# Editing an antibody against a plant AAA+ lid domain

The target is an AAA ATPase AAA+ lid domain-containing protein from flowering plants (Mesangiospermae), and the sequence here may be just one domain of it. The site is mostly helical, with a few loop residues, and mixes nonpolar, polar and charged side chains.

Target sequence: MEILKIHSAGTAKHGEIDYEAITKLSEGFNGADLRNVCTEAGMFAIRAERDYVIHEDFMKAVRMQNEAKKLESSAHYNADFGKD

The binder is an antibody Fv, numbered sequentially along each chain rather than by an antibody scheme.

Starting design: VH: QVQLVQSGGGLVQPGGSLRVSCAASGFNINSESIDWVRQAPGKGFEWVGRSEVVFGVVTTEYAASVRGRFTISRHTSEDLLYLELNTVKTEDTAVYFCARTRYSIFLGELGLSGLDIWGQGTMVTVSS VL: DIQMTQSPSSVSASVGDRVIITCRASQGISNRLAWYQQKPGRAPRLLIYDASSLQSGVPSRFSGRGSGTEFTLTINSLQPEDFATYYCQQLYDDASTFGGGTKVEIK

The two are predicted to dock like this:
Amino acid sequence: MEILKIHSAGTAKHGEIDYEAITKLSEGFNGADLRNVCTEAGMFAIRAERDYVIHEDFMKAVRMQNEAKKLESSAHYNADFGKD
Amino acid sequence: QVQLVQSGGGLVQPGGSLRVSCAASGFNINSESIDWVRQAPGKGFEWVGRSEVVFGVVTTEYAASVRGRFTISRHTSEDLLYLELNTVKTEDTAVYFCARTRYSIFLGELGLSGLDIWGQGTMVTVSS
Amino acid sequence: DIQMTQSPSSVSASVGDRVIITCRASQGISNRLAWYQQKPGRAPRLLIYDASSLQSGVPSRFSGRGSGTEFTLTINSLQPEDFATYYCQQLYDDASTFGGGTKVEIK
């Protein structure tokens, strides 16, 4: 059993969280990206009518943040090359 | 009871290297985010970098002025965090502080809220 | 980087005076601003976080206000121990920046 003190302003955790998986999927994230993952994981929990986050909430949030970063990269690249 | 205790530092020649350490008393530094901030003699503060721990995931960020020359490393078995200064310049002369980073939720967003515990400071002097 | 312009750079005041210190950000920073007190040869002490929240152990004569780009620190009824230099810090982006400081001196 793991007792987590989420230093990110008291985000409560329930159940076991696979930090190794989160770390691997978060490769290349900066602090702001991780703070956004915590925000998004909390929103998934709220939509599920929970006052705690579970591993799946974090996994969904990490995947969503990865997609957002891909879209950001694409937009920047397209802007640079799309100018005529 | 809770405090950050620093050691290391001192005199170093331009181009040289040295290390400053940061240790916690009364809490576990391995689960806490730590900023490094410096203050040149008689001057204000400059942020140097952050070793951030968010929900067990560790990231590191550096100020542009030190990126590529300084390294923040965590030595979890020793409960220590180091700032390694490499290829130092005279403008790196300062008192270096480590400080604990706090968070809060505002308008539904998790963000940084302040540095609530500061180490006592470590003087680094870069001089020929 | 977000520039933090702090004013005044110094103020001469007497015990009992009300002192107001201002920080202005070069862009909106939400409420992500902290205030610190520093005495010579000492580490800074956090006074205010999240623009207006009083840190535990800080006297209630200190207060913070503001959001977005304009922020103030107020010391109501200055005490002898309040003569120090005060700094603001934005924590909105990762590359945090500090104001230039305000030295509060005895008149």

Every structure and outcome here is a model's prediction, not an experimental result. Each trial edits the current lead, the best design so far. At first that is the starting design, which cannot be placed reliably on the target.

## Across the CDR loops

Trial 1. Heavy L110K + light D94F alters CDR-H3 and CDR-L3, where the old contacts are unknown. Which way does predicted affinity shift?

Result: Downward. The variant's position is also uncertain, so contacts cannot explain the loss.

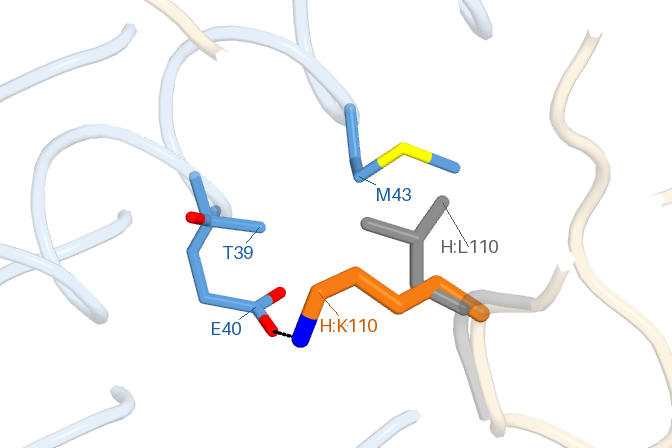
Heavy L110K near target T39, E40 and M43, with the old binder overlaid on the new pose (old side chain gray, new one orange, target residues blue). Each close-up shows one of several predicted models, with close polar atoms joined by dashes; the text goes by what most predictions agree on, which may be fewer bonds.

Trial 2. Heavy S33E + T59V adds a charge to CDR-H1 and removes a hydroxyl from CDR-H2, again with no known partners. Which direction does binding move?

Result: Downward, the model predicts. No dependable pose emerges.

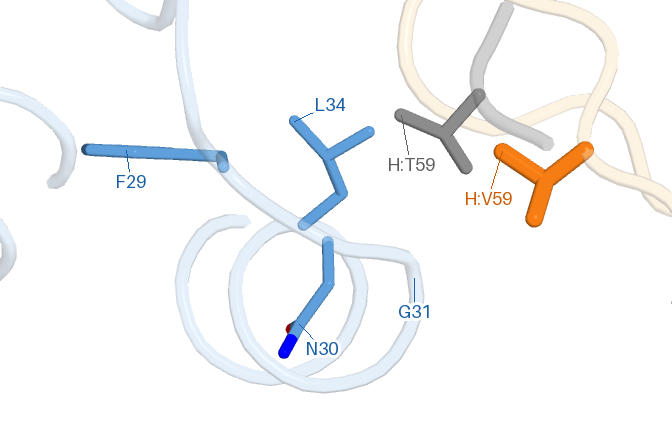
Heavy T59V with target F29, N30, G31 and L34.

Trial 3. Heavy V53K + Y103L + G111E introduces opposite charges and removes an aromatic ring. Does it favour binding or disfavour it?

Result: It disfavours predicted binding, and the placement stays unresolved.

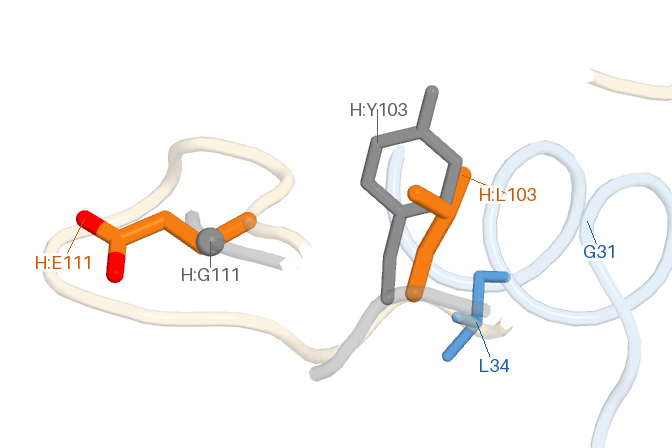
Heavy Y103L + G111E near target G31 and L34, with the old binder overlaid on the new pose.

Trial 4. Heavy L110R + L112V makes one CDR-H3 leucine charged and shortens another. Does binding drop?

Result: Yes, it is predicted to drop. Both variants with a positive charge at heavy 110 lose, though neither tests it alone or gives a trustworthy pose.

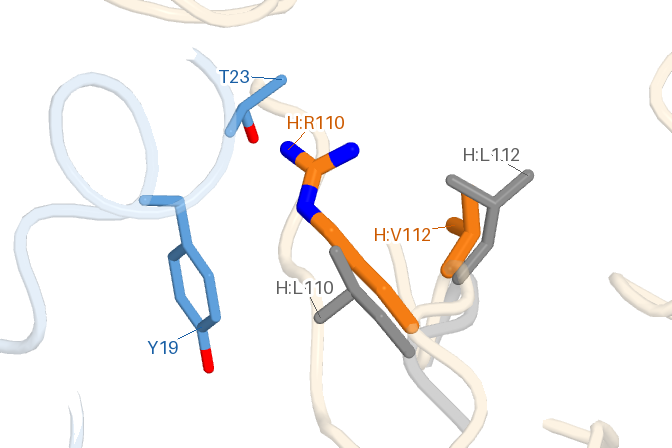
Heavy L110R + L112V near target Y19 and T23, with the old binder overlaid on the new pose.

Trial 5. Heavy Y103T + G111V puts beta-branched residues into CDR-H3. Which way does affinity shift?

Result: Downward; computed affinity falls. The complex remains too uncertain to suggest why.

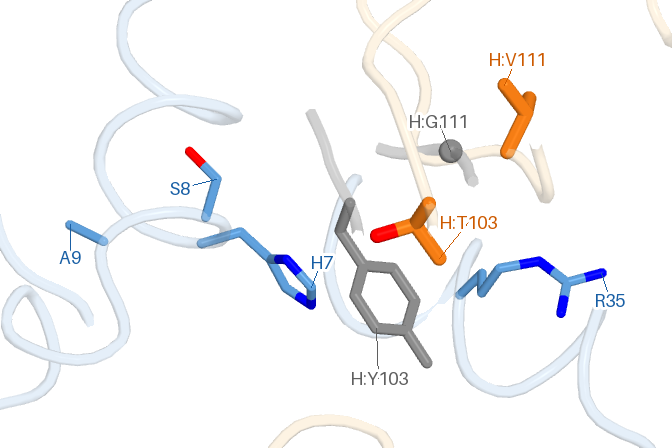
Heavy Y103T + G111V with target H7, S8, A9 and R35.

## CDR-H2 and heavy position 103

Trial 6. Heavy V54L + G56R enlarges two CDR-H2 residues whose contacts are unknown. Which direction does binding move?

Result: Upward in the prediction, making this the current lead. A credible pose appears, with heavy L54 nestled against target H7, L34, R35 and C38, and heavy R56 against target Y19. Leucine may reach nonpolar surface that valine cannot, and arginine can lie along an aromatic ring, but either edit could be responsible.

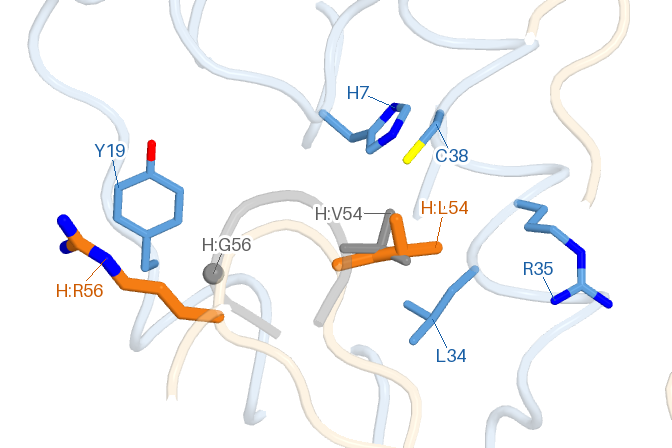
Heavy V54L + G56R with target H7, Y19, L34, R35 and C38.

Trial 7. Heavy Y103D replaces a tyrosine resting on target R35. Does it favour binding or disfavour it?

Result: It strongly disfavours predicted binding, and the pose becomes unreliable. Aspartate might seem a natural partner for arginine, but this design apparently depends on the ring.

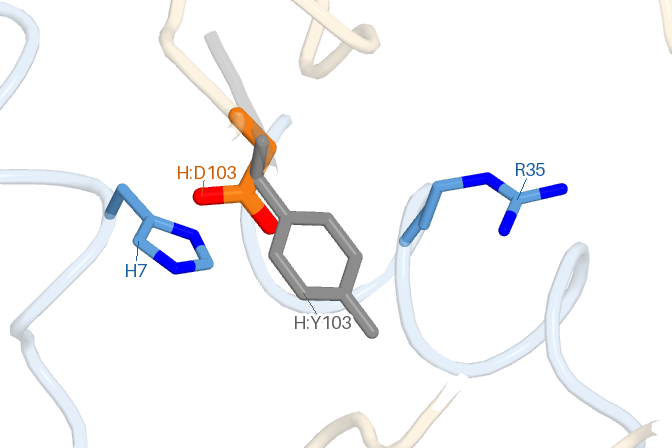
Heavy Y103D with target H7 and R35.

Trial 8. The edits are heavy F55L + heavy Y103D + light S53T. Heavy F55 touches target I6, H7, I17, Y19 and F58, heavy Y103 meets target R35, and light S53 has no consistent partner. Does binding drop?

Result: No, predicted binding climbs, and all three edits join the current lead. Heavy L55 sits against target C38 and F58, heavy D103 touches and hydrogen-bonds to target H7, and light T53 stays unengaged. A close approach between the positive charges of heavy R50 and target R35 also disappears. Since heavy Y103D loses badly alone, its effect seems to depend on its companions.

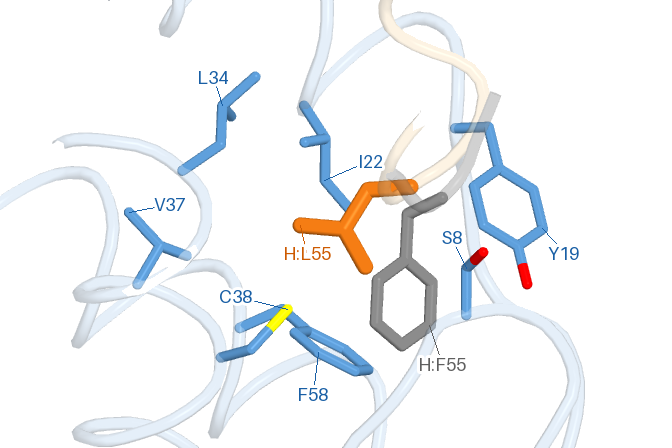
Heavy F55L with target Y19, I22, L34, C38 and F58.

## CDR-H1 at the rim

Trial 9. Heavy S31E replaces a serine that makes no lasting contact with the target. Which way does affinity shift?

Result: Upward; modelled affinity rises, and the edit is kept. Heavy E31 finds no regular partner either, but the pose moves and heavy D103 loses its packing against target H7. The contacts do not explain the gain.

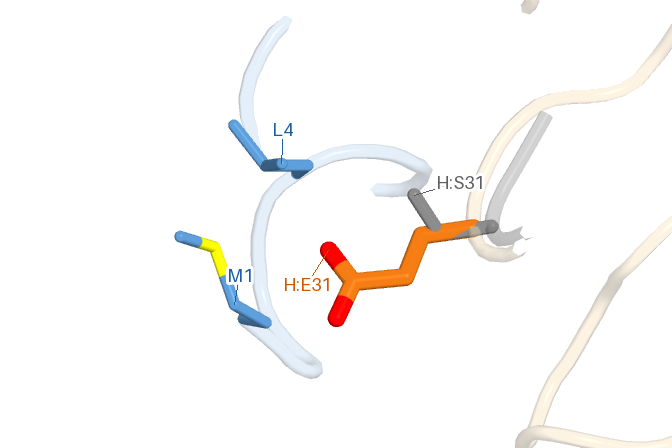
Heavy S31E with target M1 and L4.

## CDR-H2 and CDR-H3 against the helices

Trial 10. Heavy L55F + I105P changes a leucine touching target I22, C38 and F58 and an isoleucine touching target T11. Which direction does binding move?

Result: Sharply downward in the model, which can no longer place the antibody with confidence. The ring may fit poorly, or proline may distort CDR-H3.

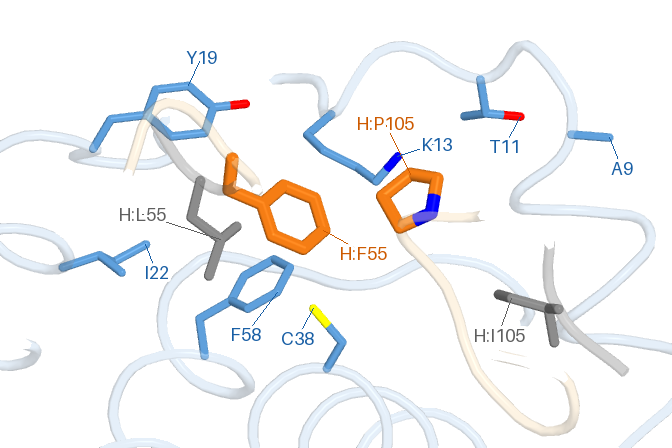
Heavy L55F + I105P with target T11, Y19, I22, C38 and F58.

Trial 11. Heavy L55Y + L110H replaces the same leucine along with heavy L110, which lies against target R35 and C38 and makes a backbone hydrogen bond to target T39. Does it favour binding or disfavour it?

Result: It greatly disfavours predicted binding, leaving no reliable pose. Rigid, more polar rings may suit the surface around target C38 less well than leucines, though the blame cannot be divided.

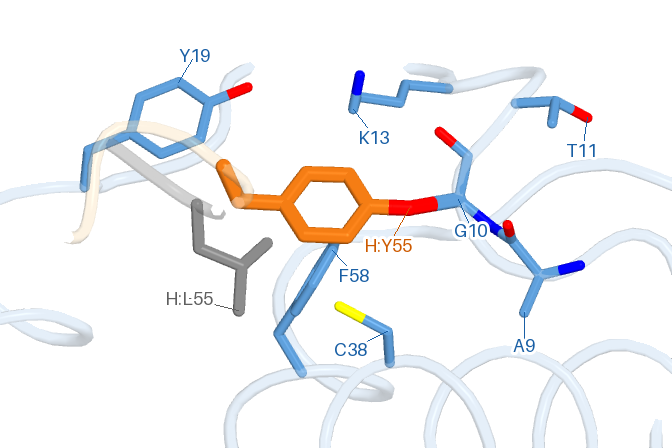
Heavy L55Y with target T11, K13, Y19, C38 and F58.

Trial 12. Heavy R56E + L112F reverses the charge lying on target Y19 and enlarges a leucine touching target R35. Does binding drop?

Result: Yes, predicted binding drops steeply. Both positions keep their partners, but the pose shifts and heavy L55 loses target I22. The new charge or the added bulk may unsettle the wider fit.

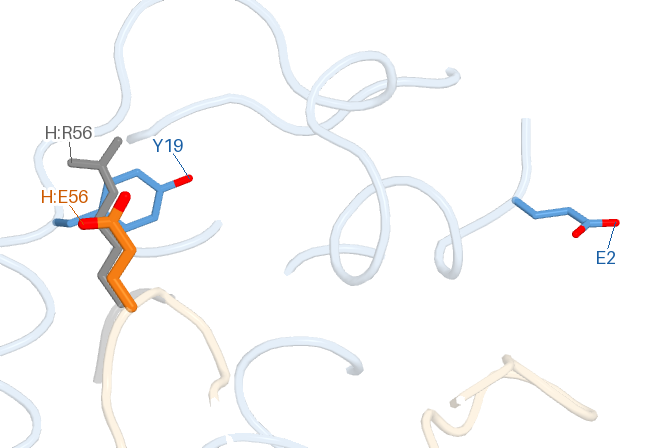
Heavy R56E with target E2 and Y19.

Trial 13. Heavy V57I lengthens a valine in contact with target T23 and L34. Which way does affinity shift?

Result: Upward; affinity is expected to rise, and this becomes the current lead. Heavy I57 keeps the same partners, although heavy L55 loses target I22. The extra carbon plausibly fills the space more snugly.

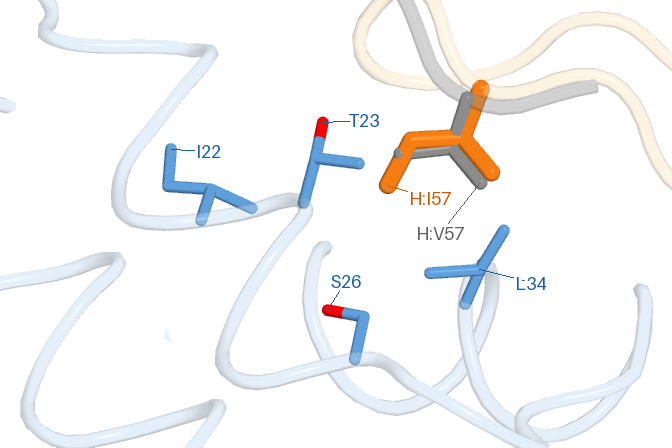
Heavy V57I with target I22, T23, S26 and L34.

Trial 14. The edits are heavy V53L + L54I + G111D. Heavy V53 grazes target K5, heavy L54 presses against target L34, R35 and C38, and heavy G111 just brushes target R35. Which direction does binding move?

Result: Far downward in the prediction, and the placement becomes doubtful. Branching nearer the backbone at heavy 54 could spoil the fit, or CDR-H3 may need its flexible glycine, but no edit is isolated.

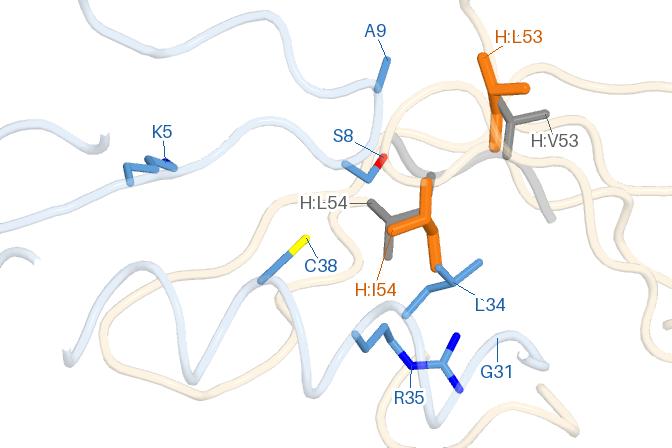
Heavy V53L + L54I with target K5, L34, R35 and C38.

Trial 15. Heavy L55F alone restores the original phenylalanine where leucine now meets target C38 and F58. Does it favour binding or disfavour it?

Result: It strongly disfavours computed binding, even though the ring reaches target Y19 and V37 as well as C38 and F58. Touching more residues need not mean fitting better, and leucine's smaller, more flexible shape probably suits this patch.

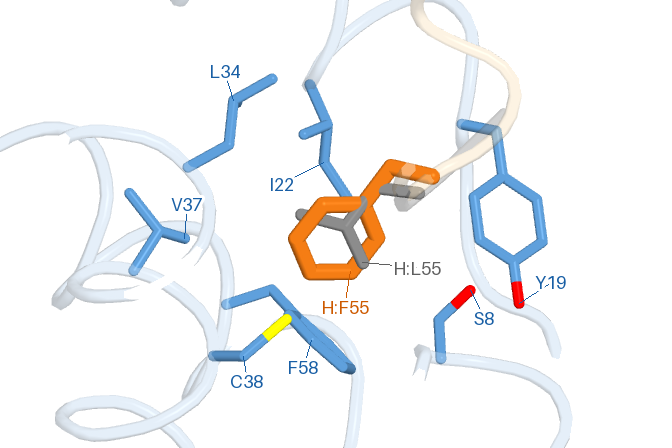
Heavy L55F with target Y19, V37, C38 and F58.

## Polar residues in CDR-H1 and CDR-H3

Trial 16. Heavy S33Y replaces a serine that hydrogen-bonds to target K5. Does binding drop?

Result: Yes, it is predicted to drop. Heavy Y33 only skims target R35, and the pose shifts, bringing heavy E52 against target G31 and heavy D103 against target H7. These contacts apparently fail to offset the lost bond or added bulk.

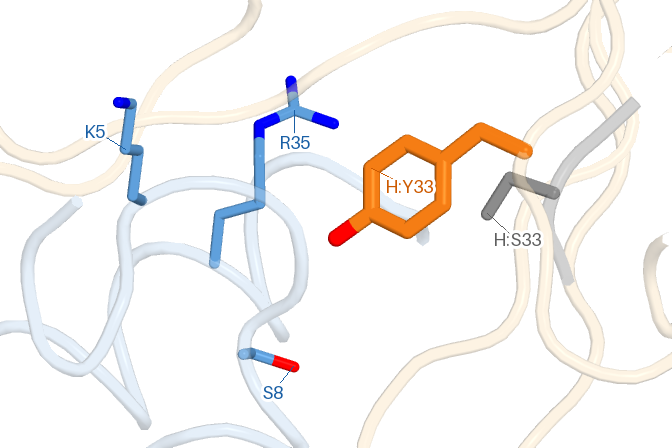
Heavy S33Y with target K5, S8 and R35.

Trial 17. Heavy E109F puts a ring in place of a glutamate resting on target T39. Which way does affinity shift?

Result: Neither way; predicted affinity is about unchanged, and the edit is not kept. Heavy F109 also rests on target T39, suggesting that this contact needs no charge.

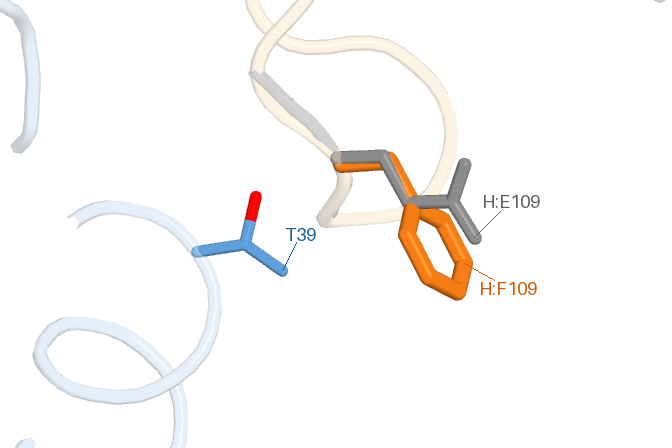
Heavy E109F with target T39.

## The whole interface

The overall best design comes from trial 13 and carries heavy S31E + V54L + F55L + G56R + V57I + Y103D, with light S53T. It is predicted to bind far better than the start, and its modelled interface is moderately confident.

Final design: VH: QVQLVQSGGGLVQPGGSLRVSCAASGFNINEESIDWVRQAPGKGFEWVGRSEVLLRIVTTEYAASVRGRFTISRHTSEDLLYLELNTVKTEDTAVYFCARTRDSIFLGELGLSGLDIWGQGTMVTVSS VL: DIQMTQSPSSVSASVGDRVIITCRASQGISNRLAWYQQKPGRAPRLLIYDASTLQSGVPSRFSGRGSGTEFTLTINSLQPEDFATYYCQQLYDDASTFGGGTKVEIK

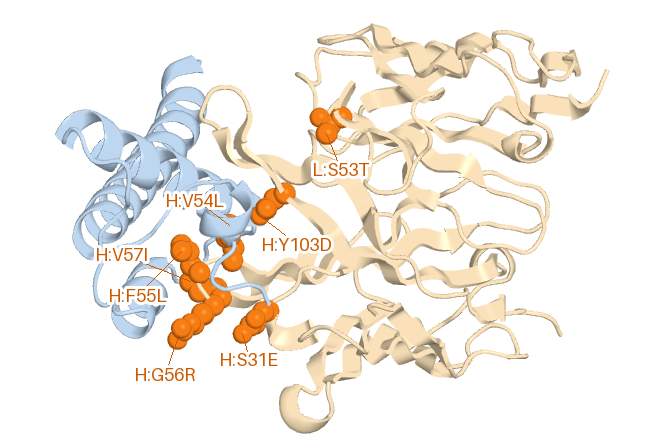
The final complex, with the target pale blue, the binder pale orange and side chains that differ from the start as orange spheres.

The predictions favour medium-sized aliphatic side chains in CDR-H2: heavy L54 against target L34, R35 and C38, heavy L55 against target C38 and F58, and heavy I57 against target T23 and L34. Single edits support the choices at heavy 55 and 57. Beside them, heavy R56 covers target Y19, and heavy T59 meets target N30 and G31.

Target R35 is the other focus. Heavy L110 and L112 lie against it, while heavy E52 and light D94 form salt bridges with it. Heavy L110 also makes a backbone hydrogen bond to target T39, and the small heavy S33 hydrogen-bonds to target K5. Like charges sit close where heavy R50 approaches target R35 and heavy E32 approaches target E2, but no trial edits those positions.

The predictions argue against aromatic rings at heavy 55 and bulk at heavy 33. Less certainly, because the edits come in groups, they discourage an acid at heavy 56 and replacing heavy L110, G111 or L112. They favour snug aliphatic packing around target L34 and C38, with acidic partners for target R35.